# Substitutions at the Interface Between a Minibinder and a GNAT Acetyltransferase

The target is an acetyltransferase of the GNAT family, from Pseudomonadota.

Target sequence: MRLCKCSCSTAKTTRAWSDNQDSPIGLGRVIGDGGCFFVITDIAVIPQHQKKGVGDRIMRALMNYIQRHAPPSAYISLIASHGTPAFYARYGFEPALPPERAGMFLRIA

Starting binder: QSLEEILKNSGVKNEEDRREVDRLLAEIREAIRKGESDSEISSLMAKIFRIVEKNAGSLSKSGLVVYAFAFKRGGKERALIVELPQ

The two are predicted to dock like this:
């Protein structure tokens, strides 16, 4: 899924007008297998609303949903984008670190 | 603007689907402006997310896809859960 792909910031004036109106401002996405495994795949907030608590609102909504619907011992994973691990740590996520774990990913061409 | 690009660039290549996403986003912006219910906004957003999931080669029907949708209304930020059926 390409939901995390951000366009380059080339038209600041347009973003300023969007920021001042009642409008969509962000989204988050989680997938699951119908059991105990969940992956947060996308958290996106438009640039003009970043670092203003919108991501926190999105994460709290997703985590609350998972807490109500997941079985005990559910496992939630994600790959954090550049500069974001500290954001996710606030919700109890731990980095996958040696010697116990390593994060692994592959993009199929 | 930026969210529209994210949704369209998620692989919505079909021209009819791209126009439908545009139409639905316009409808959602109007629904937010008019103060329509969370249920109405969620229903419209679910239509967009179904198009996105279709174009992405959606998860099996036994899988779960859930979105949190954030928007601004009356100077305040809100987030709604949008669960896709099956």
């Amino acid at each position: 899924m390409r939901l995390c792909k951000c366009s380059c910031s080339t038209a600041k004036t347009t973003r300023a007008w969007s920021d001042n109106q009642d409008s969509p401002i962000g989204l988050g996405r989680v997938i699951g297998d119908g059991g105990c495994f969940f992956v947060i795949t996308d958290i996106a907030v438009i640039p003009q609303h970043q670092k203003k608590g919108v991501g926190d609102r999105i994460m709290r909504a997703l985590m609350n949903y998972i807490q109500r619907h997941a079985p005990p011992s559910a496992y939630i994973s994600l790959i954090a984008s550049h500069g974001t691990p500290a954001f996710y740590a606030r919700y109890g996520f731990e980095p996958a670190l040696p010697p116990e774990r390593a994060g692994m990913f592959l993009r199929i061409a | 603007q930026s969210l529209e690009e994210i949704l369209k660039n998620s692989g919505v290549k079909n021209e009819e689907d791209r126009r439908e996403v545009d139409r639905l986003l316009a409808e959602i912006r109007e629904a937010i402006r008019k103060g329509e219910s969370d249920s109405e906004i969620s229903s419209l957003m679910a239509k967009i997310f179904r198009i996105v999931e279709k174009n992405a080669g959606s998860l099996s029907k036994s899988g779960l896809v859930v979105y949190a949708f954030a928007f601004k209304r009356g100077g305040k930020e809100r987030a709604l859960i949008v669960e896709l059926p099956q």

Nothing here was tested in the laboratory: the structures and every effect on binding are predicted by a model.

## The end of strand 1

The first design changes lysine 72 to proline in the binder's first strand. Lys72 pairs through its backbone with the target's Ser23, its side chain hydrogen-bonds to the backbone of the target's Asp19, and it packs against the target's Ile25. The design is predicted to bind more weakly, so the starting binder remains the working design. Pro72 still rests on Ile25, but both hydrogen bonds are gone and the whole binder shifts. A likely reason is that proline has no backbone N–H, which makes it a poor fit for a paired strand.

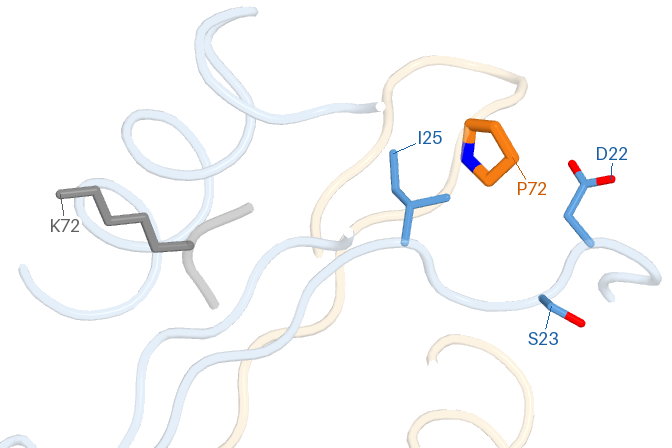
Close-up of lysine 72 to proline, with the old side chain gray, the new one orange, and the target's Asp22, Ser23 and Ile25 blue. The close-ups each come from a single predicted structure, whose polar contacts are dashed; the text goes by what most predictions agree on, which may be fewer bonds.

## Helix 1

Two substitutions come together next: leucine 7 to tyrosine and serine 10 to aspartate. Leu7 sits on the target's Leu27, while Ser10 has no lasting contact with the target. Predicted binding is greatly reduced, and the working design stays as it is. The model finds no dependable placement for this binder, so new contacts cannot be read, and the pair alone cannot show which change does the harm.

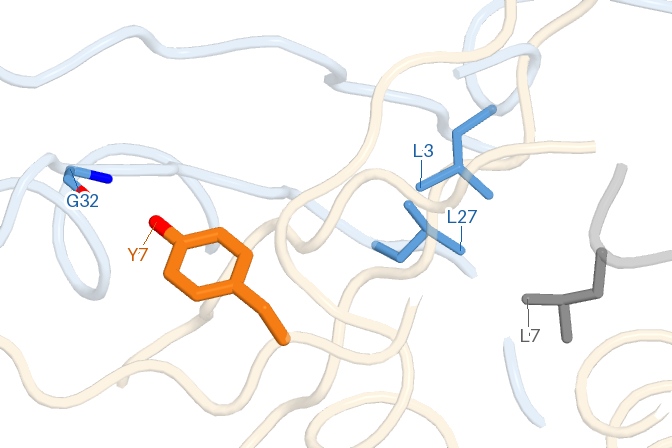
Close-up of leucine 7 to tyrosine, laid onto the earlier pose, with the target's Leu3, Leu27 and Gly32.

Leucine 7 to threonine tests that position by itself, again replacing the side chain that covers the target's Leu27. This substitution is predicted to destabilize the complex strongly, and it is not kept. Thr7 holds no steady contact, the binder shifts, and helix 1 also loses the contact between its Leu3 and the target's Pro24. Threonine and tyrosine both bring a polar hydroxyl to a spot where leucine offers only hydrocarbon, which may be why neither suits it.

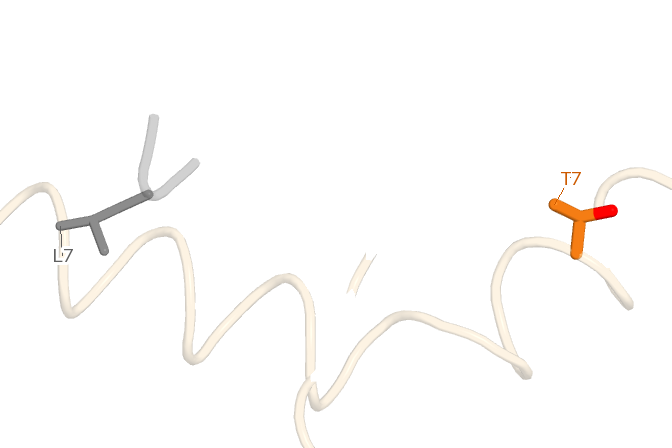
Close-up of leucine 7 to threonine, where no target residue lies close enough to be drawn.

## The turn between the strands

The next design pairs arginine 73 to glutamine with glutamate 77 to aspartate. Arg73 packs on the target's Asp22. Glu77, at the start of strand 2, packs on the target's Ile25 and Val54, and its backbone hydrogen-bonds to the target's Arg57. Together the two substitutions are predicted to stabilize the complex, and this becomes the working design. The contacts do not explain the gain: Gln73 only grazes Asp22, Asp77 keeps just the backbone hydrogen bond, and Lys72 gives up its bond to Asp19. Nor can the benefit be assigned to either change.

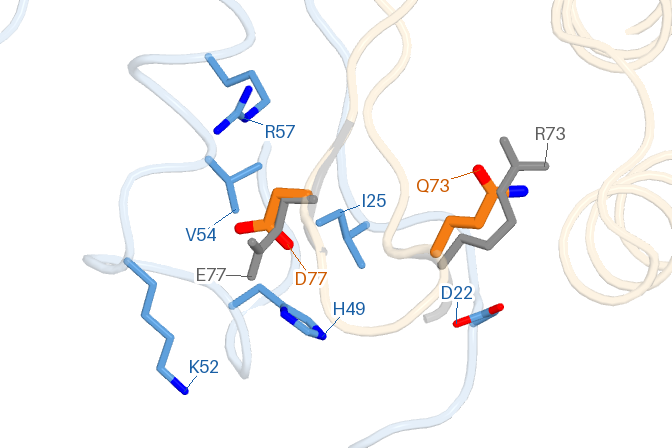
Close-up of arginine 73 to glutamine and glutamate 77 to aspartate, with the target's Asp22, Ile25, His49, Lys52, Val54 and Arg57.

Phenylalanine 71 to tryptophan exchanges one aromatic ring for a larger one. Phe71 lies at the margin of the interface, making light contact with the target's Ser23, Pro24 and Ile25. With tryptophan, the binder is predicted to bind more weakly, and the working design is unchanged. Trp71 makes the same light contacts, so they offer no explanation; the extra bulk may simply be harder to accommodate.

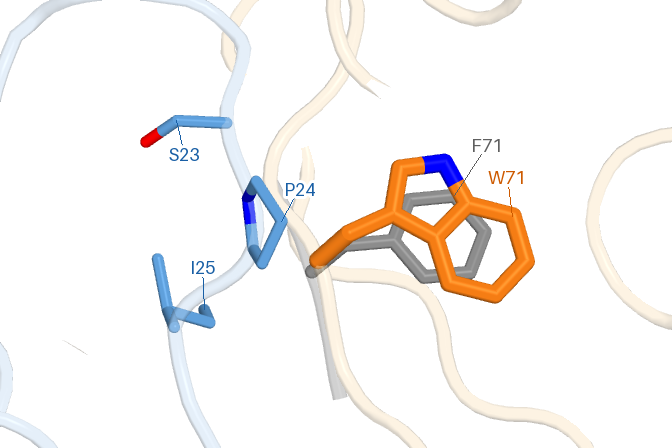
Close-up of phenylalanine 71 to tryptophan, with the target's Ser23, Pro24 and Ile25.

Glutamine 73 to proline returns to the residue that brushes the target's Asp22. The substitution is predicted to diminish binding severely and is dropped. No reliable pose emerges, so its contacts are unknown. Proline's rigid backbone may not suit this end of the strand.

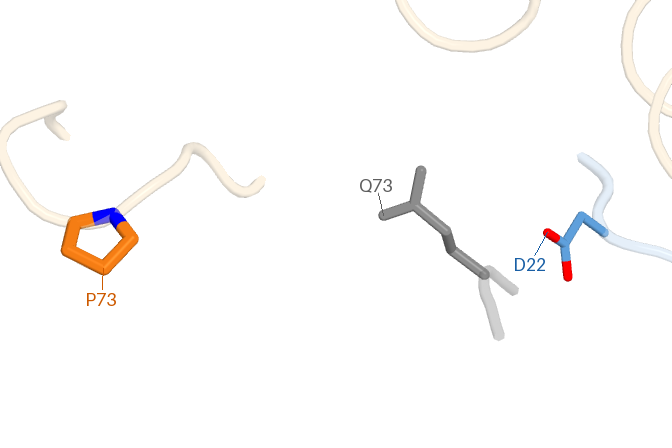
Close-up of glutamine 73 to proline, laid onto the earlier pose, with the target's Asp22.

## The chain start and helix 2

Serine 2 to glutamate is combined with arginine 29 to phenylalanine. Ser2, near the binder's first residue, makes only slight contact with the target's Ile46; the binder's Arg29, on helix 2, packs against the target's Pro24. Predicted binding is much reduced, and neither substitution is carried forward. The model cannot place the binder with any certainty, and nothing separates the effect of the new negative charge from that of the lost positive one.

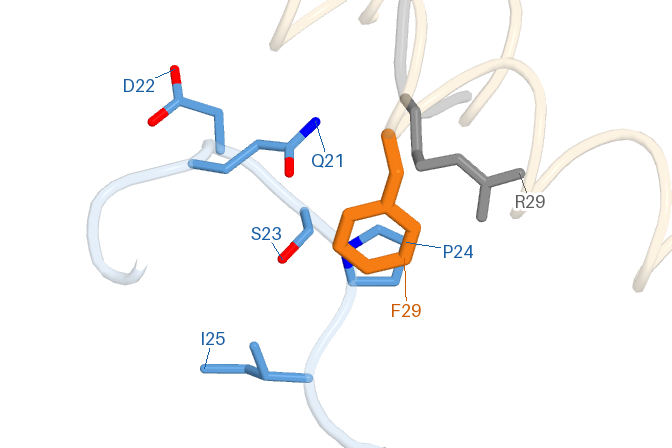
Close-up of arginine 29 to phenylalanine, laid onto the earlier pose, with the target's Gln21, Asp22, Ser23, Pro24 and Ile25.

## The start of strand 2

Aspartate 77 to lysine reverses the charge of a residue whose backbone hydrogen-bonds to the target's Arg57. The complex is predicted to be strongly destabilized, and Asp77 stays. No trustworthy pose is available to show where Lys77 goes. A plausible cause is repulsion, since lysine puts a positive charge near the target's own Arg57.

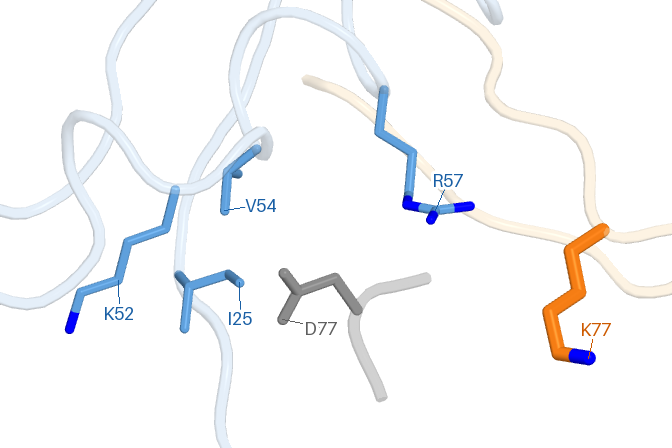
Close-up of aspartate 77 to lysine, laid onto the earlier pose, with the target's Ile25, Lys52, Val54 and Arg57.

Aspartate 77 to methionine removes the charge instead, at the same site beside Arg57. This design, too, is predicted to bind far more weakly, and the working design stands. Its pose is again uncertain. Methionine would not repel Arg57, but it cannot offer a negative charge to it either, which may be what matters here.

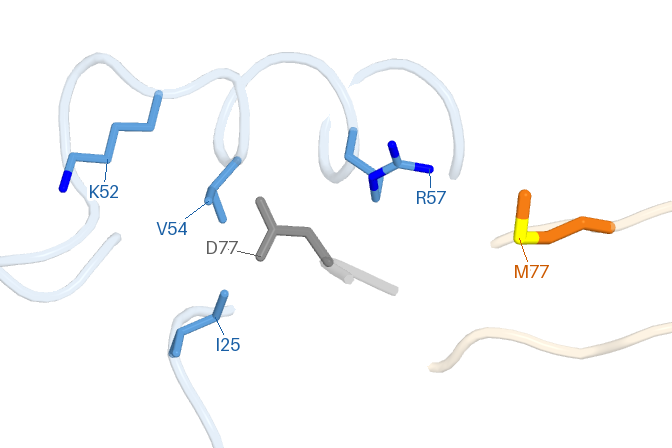
Close-up of aspartate 77 to methionine, laid onto the earlier pose, with the target's Ile25, Lys52, Val54 and Arg57.

Back across the turn, glutamine 73 to histidine alters the side chain that lightly touches the target's Asp22. Predicted binding falls sharply, and Gln73 is retained. The binder has no dependable placement, and the contacts of the working design do not explain so large a loss from such a lightly engaged residue.

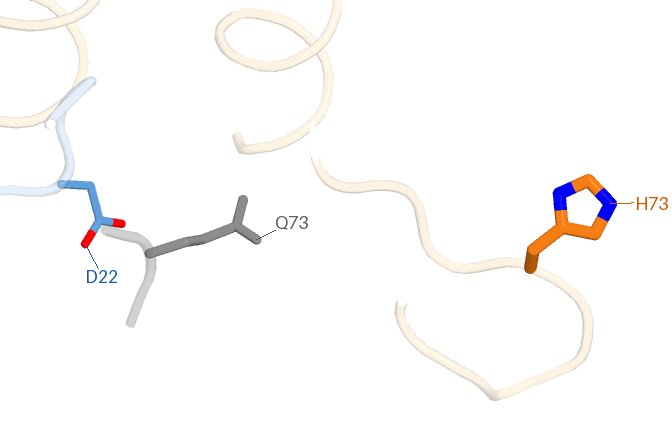
Close-up of glutamine 73 to histidine, laid onto the earlier pose, with the target's Asp22.

## Around the target's Arg29

Glutamate 53 to aspartate shortens an acidic side chain on helix 3 that forms a salt bridge with the target's Arg29. The substitution is predicted to diminish binding, so Glu53 remains. Asp53 still forms the salt bridge; perhaps the shorter side chain reaches Arg29 less comfortably.

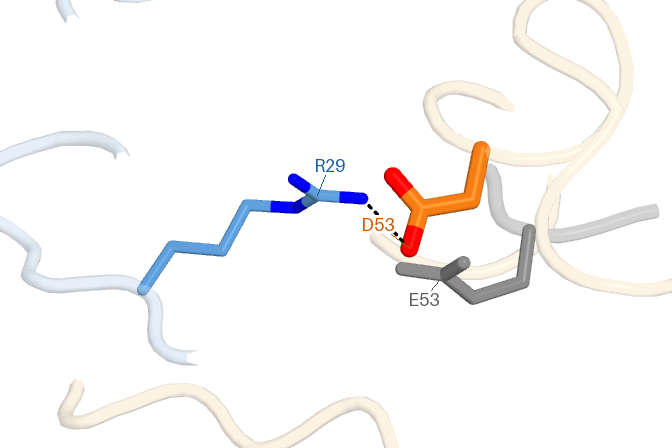
Close-up of glutamate 53 to aspartate, with the target's Arg29.

Lysine 72 to glutamate turns to the end of strand 1. In the working design Lys72 pairs through its backbone with the target's Ser23 and packs on the target's Ile25 and His49. The change is predicted to weaken binding greatly, and lysine is kept. Glu72 loses the backbone pairing and only skims Ile25 and His49, while the binder shifts and helix 1 loses contacts made by Leu3, Ile6 and Leu7. As with proline at this position, the lost strand pairing is a likely part of the cost.

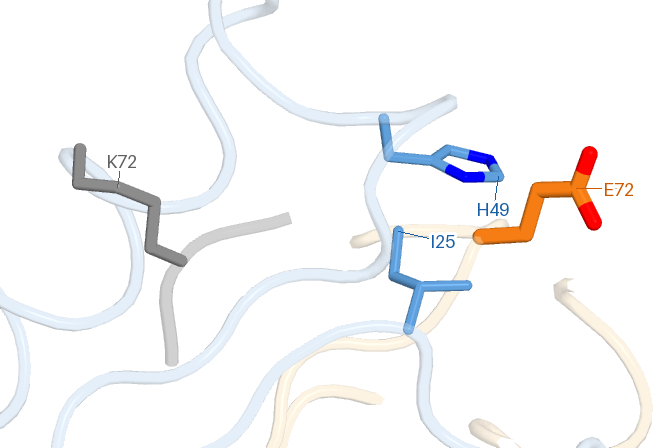
Close-up of lysine 72 to glutamate, with the target's Ile25 and His49.

## Helix 2 and the target's Pro24

Leucine 25 to tyrosine alters a helix 2 residue that has no steady contact with the target. The new design is predicted to bind more tightly and becomes the working design. Tyr25 now packs on the target's Pro24, and Asp77 gains contact with the target's Ile25, although Ile6 loses its hold on the target's Ala44. Aromatic rings often pack well against proline, which probably helps.

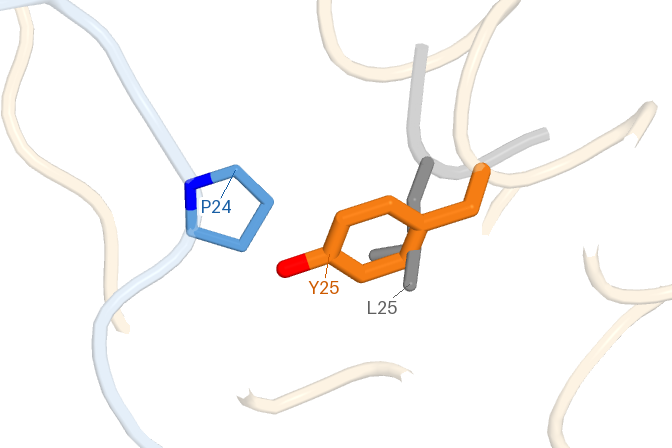
Close-up of leucine 25 to tyrosine, with the target's Pro24.

Glutamate 53 to alanine joins tyrosine 67 to alanine. Both original residues engage the target's Arg29: Glu53 by a salt bridge, Tyr67 by a hydrogen bond and packing, with Tyr67 also resting on the target's Leu27. Losing both is predicted to destabilize the complex severely, and the working design is retained. Ala53 touches nothing steadily, and Ala67 makes only faint contacts. Arg29 is left without either polar partner, a likely source of the loss, though the share due to each substitution is unknown.

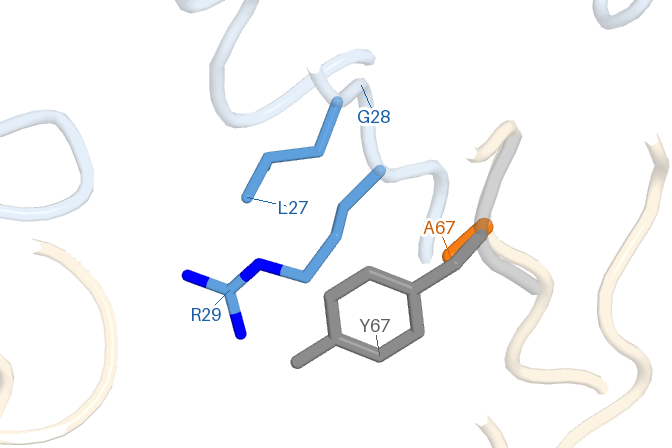
Close-up of tyrosine 67 to alanine, with the target's Leu27, Gly28 and Arg29.

Phenylalanine 69 to lysine changes a strand 1 residue that also packs on the target's Pro24. Predicted binding is greatly reduced, and the phenylalanine stays. The model gives no firm pose. Swapping a nonpolar ring for a charged, flexible chain probably forfeits the packing on proline.

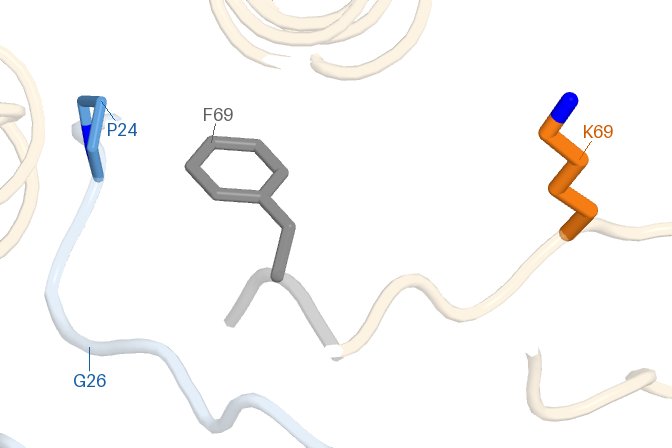
Close-up of phenylalanine 69 to lysine, laid onto the earlier pose, with the target's Pro24 and Gly26.

## Strand 2 again

Aspartate 77 to isoleucine puts a branched hydrocarbon where the acid now packs on the target's Ile25 and Arg57 and keeps its backbone hydrogen bond to Arg57. The substitution is predicted to bind far more weakly and goes no further. The pose is unresolved, but isoleucine, like lysine and methionine, lacks the negative charge that seems to suit Arg57.

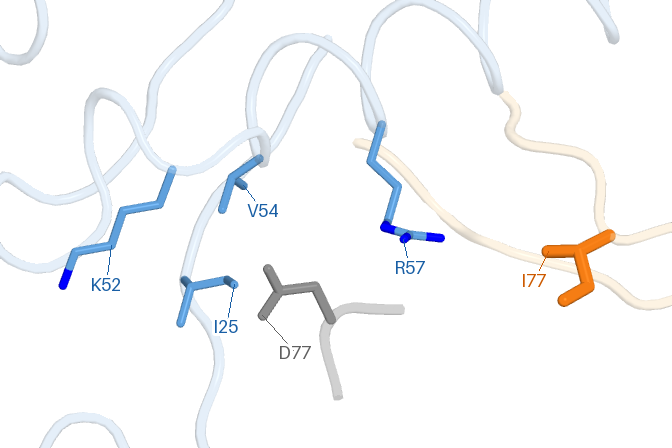
Close-up of aspartate 77 to isoleucine, laid onto the earlier pose, with the target's Ile25, Lys52, Val54 and Arg57.

## The entry to strand 1

Serine 62 to tyrosine enlarges a loop residue that just reaches the target's Asp33. It is predicted to boost binding, and the result is the new working design. Tyr62 packs on the target's Ile31, and the neighboring Gly63 gains a backbone pairing with the target's Gly32. The larger, partly nonpolar side chain probably gives Ile31 a surface that serine could not.

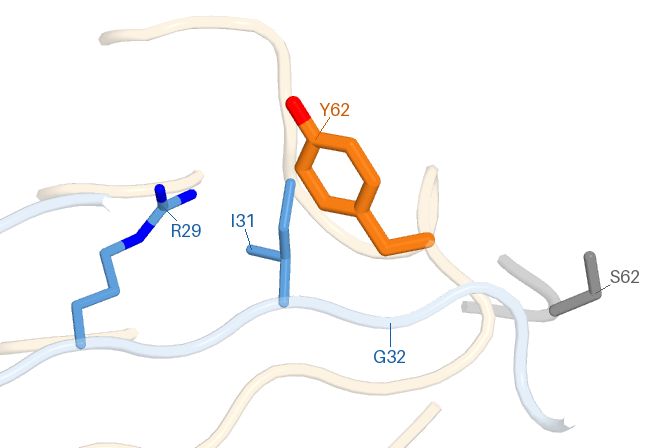
Close-up of serine 62 to tyrosine, with the target's Arg29, Ile31 and Gly32.

Leucine 64 to lysine affects a residue that pairs through its backbone with the target's Gly32 and packs on the target's Gly32, Phe38 and Tyr65. Binding is predicted to be weaker, and leucine is kept. Lys64 preserves the backbone pairing and gains a hydrogen bond to Tyr65, yet the packing disappears, as do the contacts of Tyr62 with Ile31 and Gly63 with Gly32. A charged side chain is probably a poor substitute in this largely nonpolar pocket.

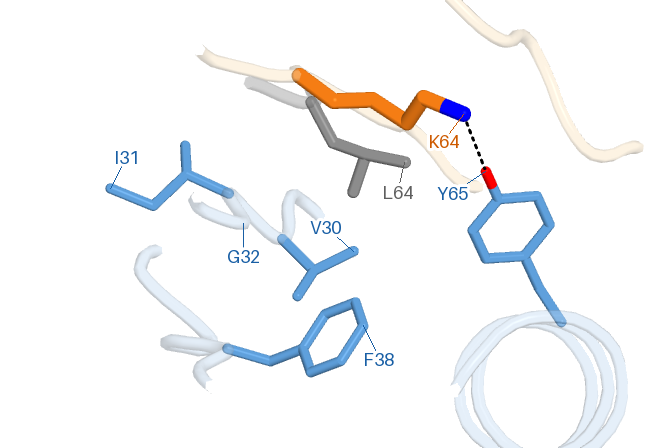
Close-up of leucine 64 to lysine, with the target's Val30, Ile31, Gly32, Phe38 and Tyr65.

## The outer edges

Leucine 3 to isoleucine is paired with glutamate 83 to arginine. The binder's Leu3 packs on the target's Pro24, Gly26, Leu27 and Ile46; Glu83, on strand 2, packs on and hydrogen-bonds to the target's Tyr65. The pair is predicted to diminish binding drastically, and neither change is adopted. With no secure pose and no single-substitution design, the loss cannot be traced to one end or the other.

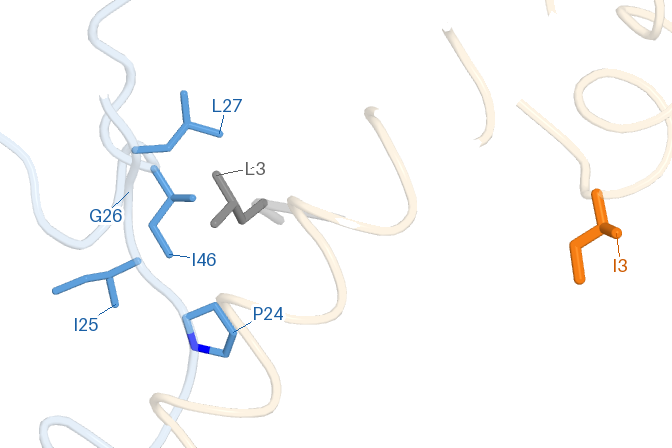
Close-up of leucine 3 to isoleucine, laid onto the earlier pose, with the target's Pro24, Ile25, Gly26, Leu27 and Ile46.

The best design is therefore the one that carries Tyr25, Tyr62, Gln73 and Asp77, and it is predicted to bind far more tightly than the starting binder.

Final binder: QSLEEILKNSGVKNEEDRREVDRLYAEIREAIRKGESDSEISSLMAKIFRIVEKNAGSLSKYGLVVYAFAFKQGGKDRALIVELPQ

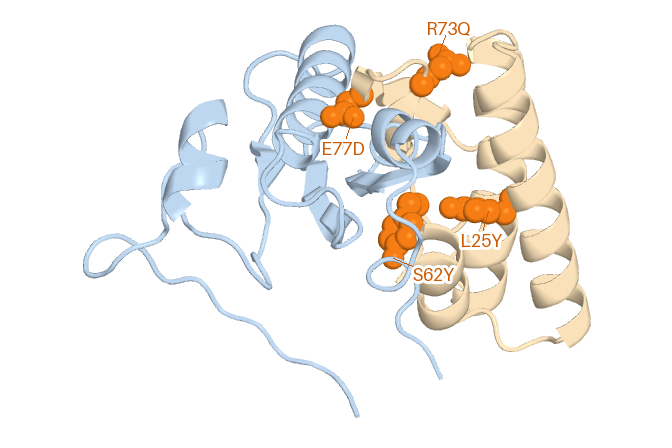
The whole final complex, with the target pale blue, the binder pale orange, and the side chains that differ from the start shown as orange spheres.

## What this target wants from a binder

The predictions favor a binder whose first strand pairs along the target's exposed strand, from Gly32 to Ser23, through the backbones of residues 63, 64, 66, 68, 70 and 72. Position 72 favors lysine over proline or glutamate, both of which lose the pairing there.

Around that strand, nonpolar and aromatic side chains do much of the work. Leucine is favored at position 7 over Leu27 and at position 64 near Phe38 and Tyr65. The target's Pro24 favors aromatic neighbors, Tyr25 and Phe69, and Ile31 gains a partner in Tyr62. Phe71 is preferred to tryptophan, for reasons the contacts leave open.

Charge matters near the target's arginines. Glutamate at position 53 suits Arg29 better than aspartate, and Tyr67 adds a hydrogen bond, though its own worth is not isolated. Position 77 favors an acid beside Arg57; lysine, methionine and isoleucine all fare much worse. Glutamine at position 73 is favored over proline and histidine, but its advantage over arginine is unproven because it arrived together with Asp77.

The predictions advise against polar or charged replacements in the nonpolar contacts, and against breaking the strand pairing. Leu3, Arg29 and Glu83 are best left alone until their substitutions are tried singly.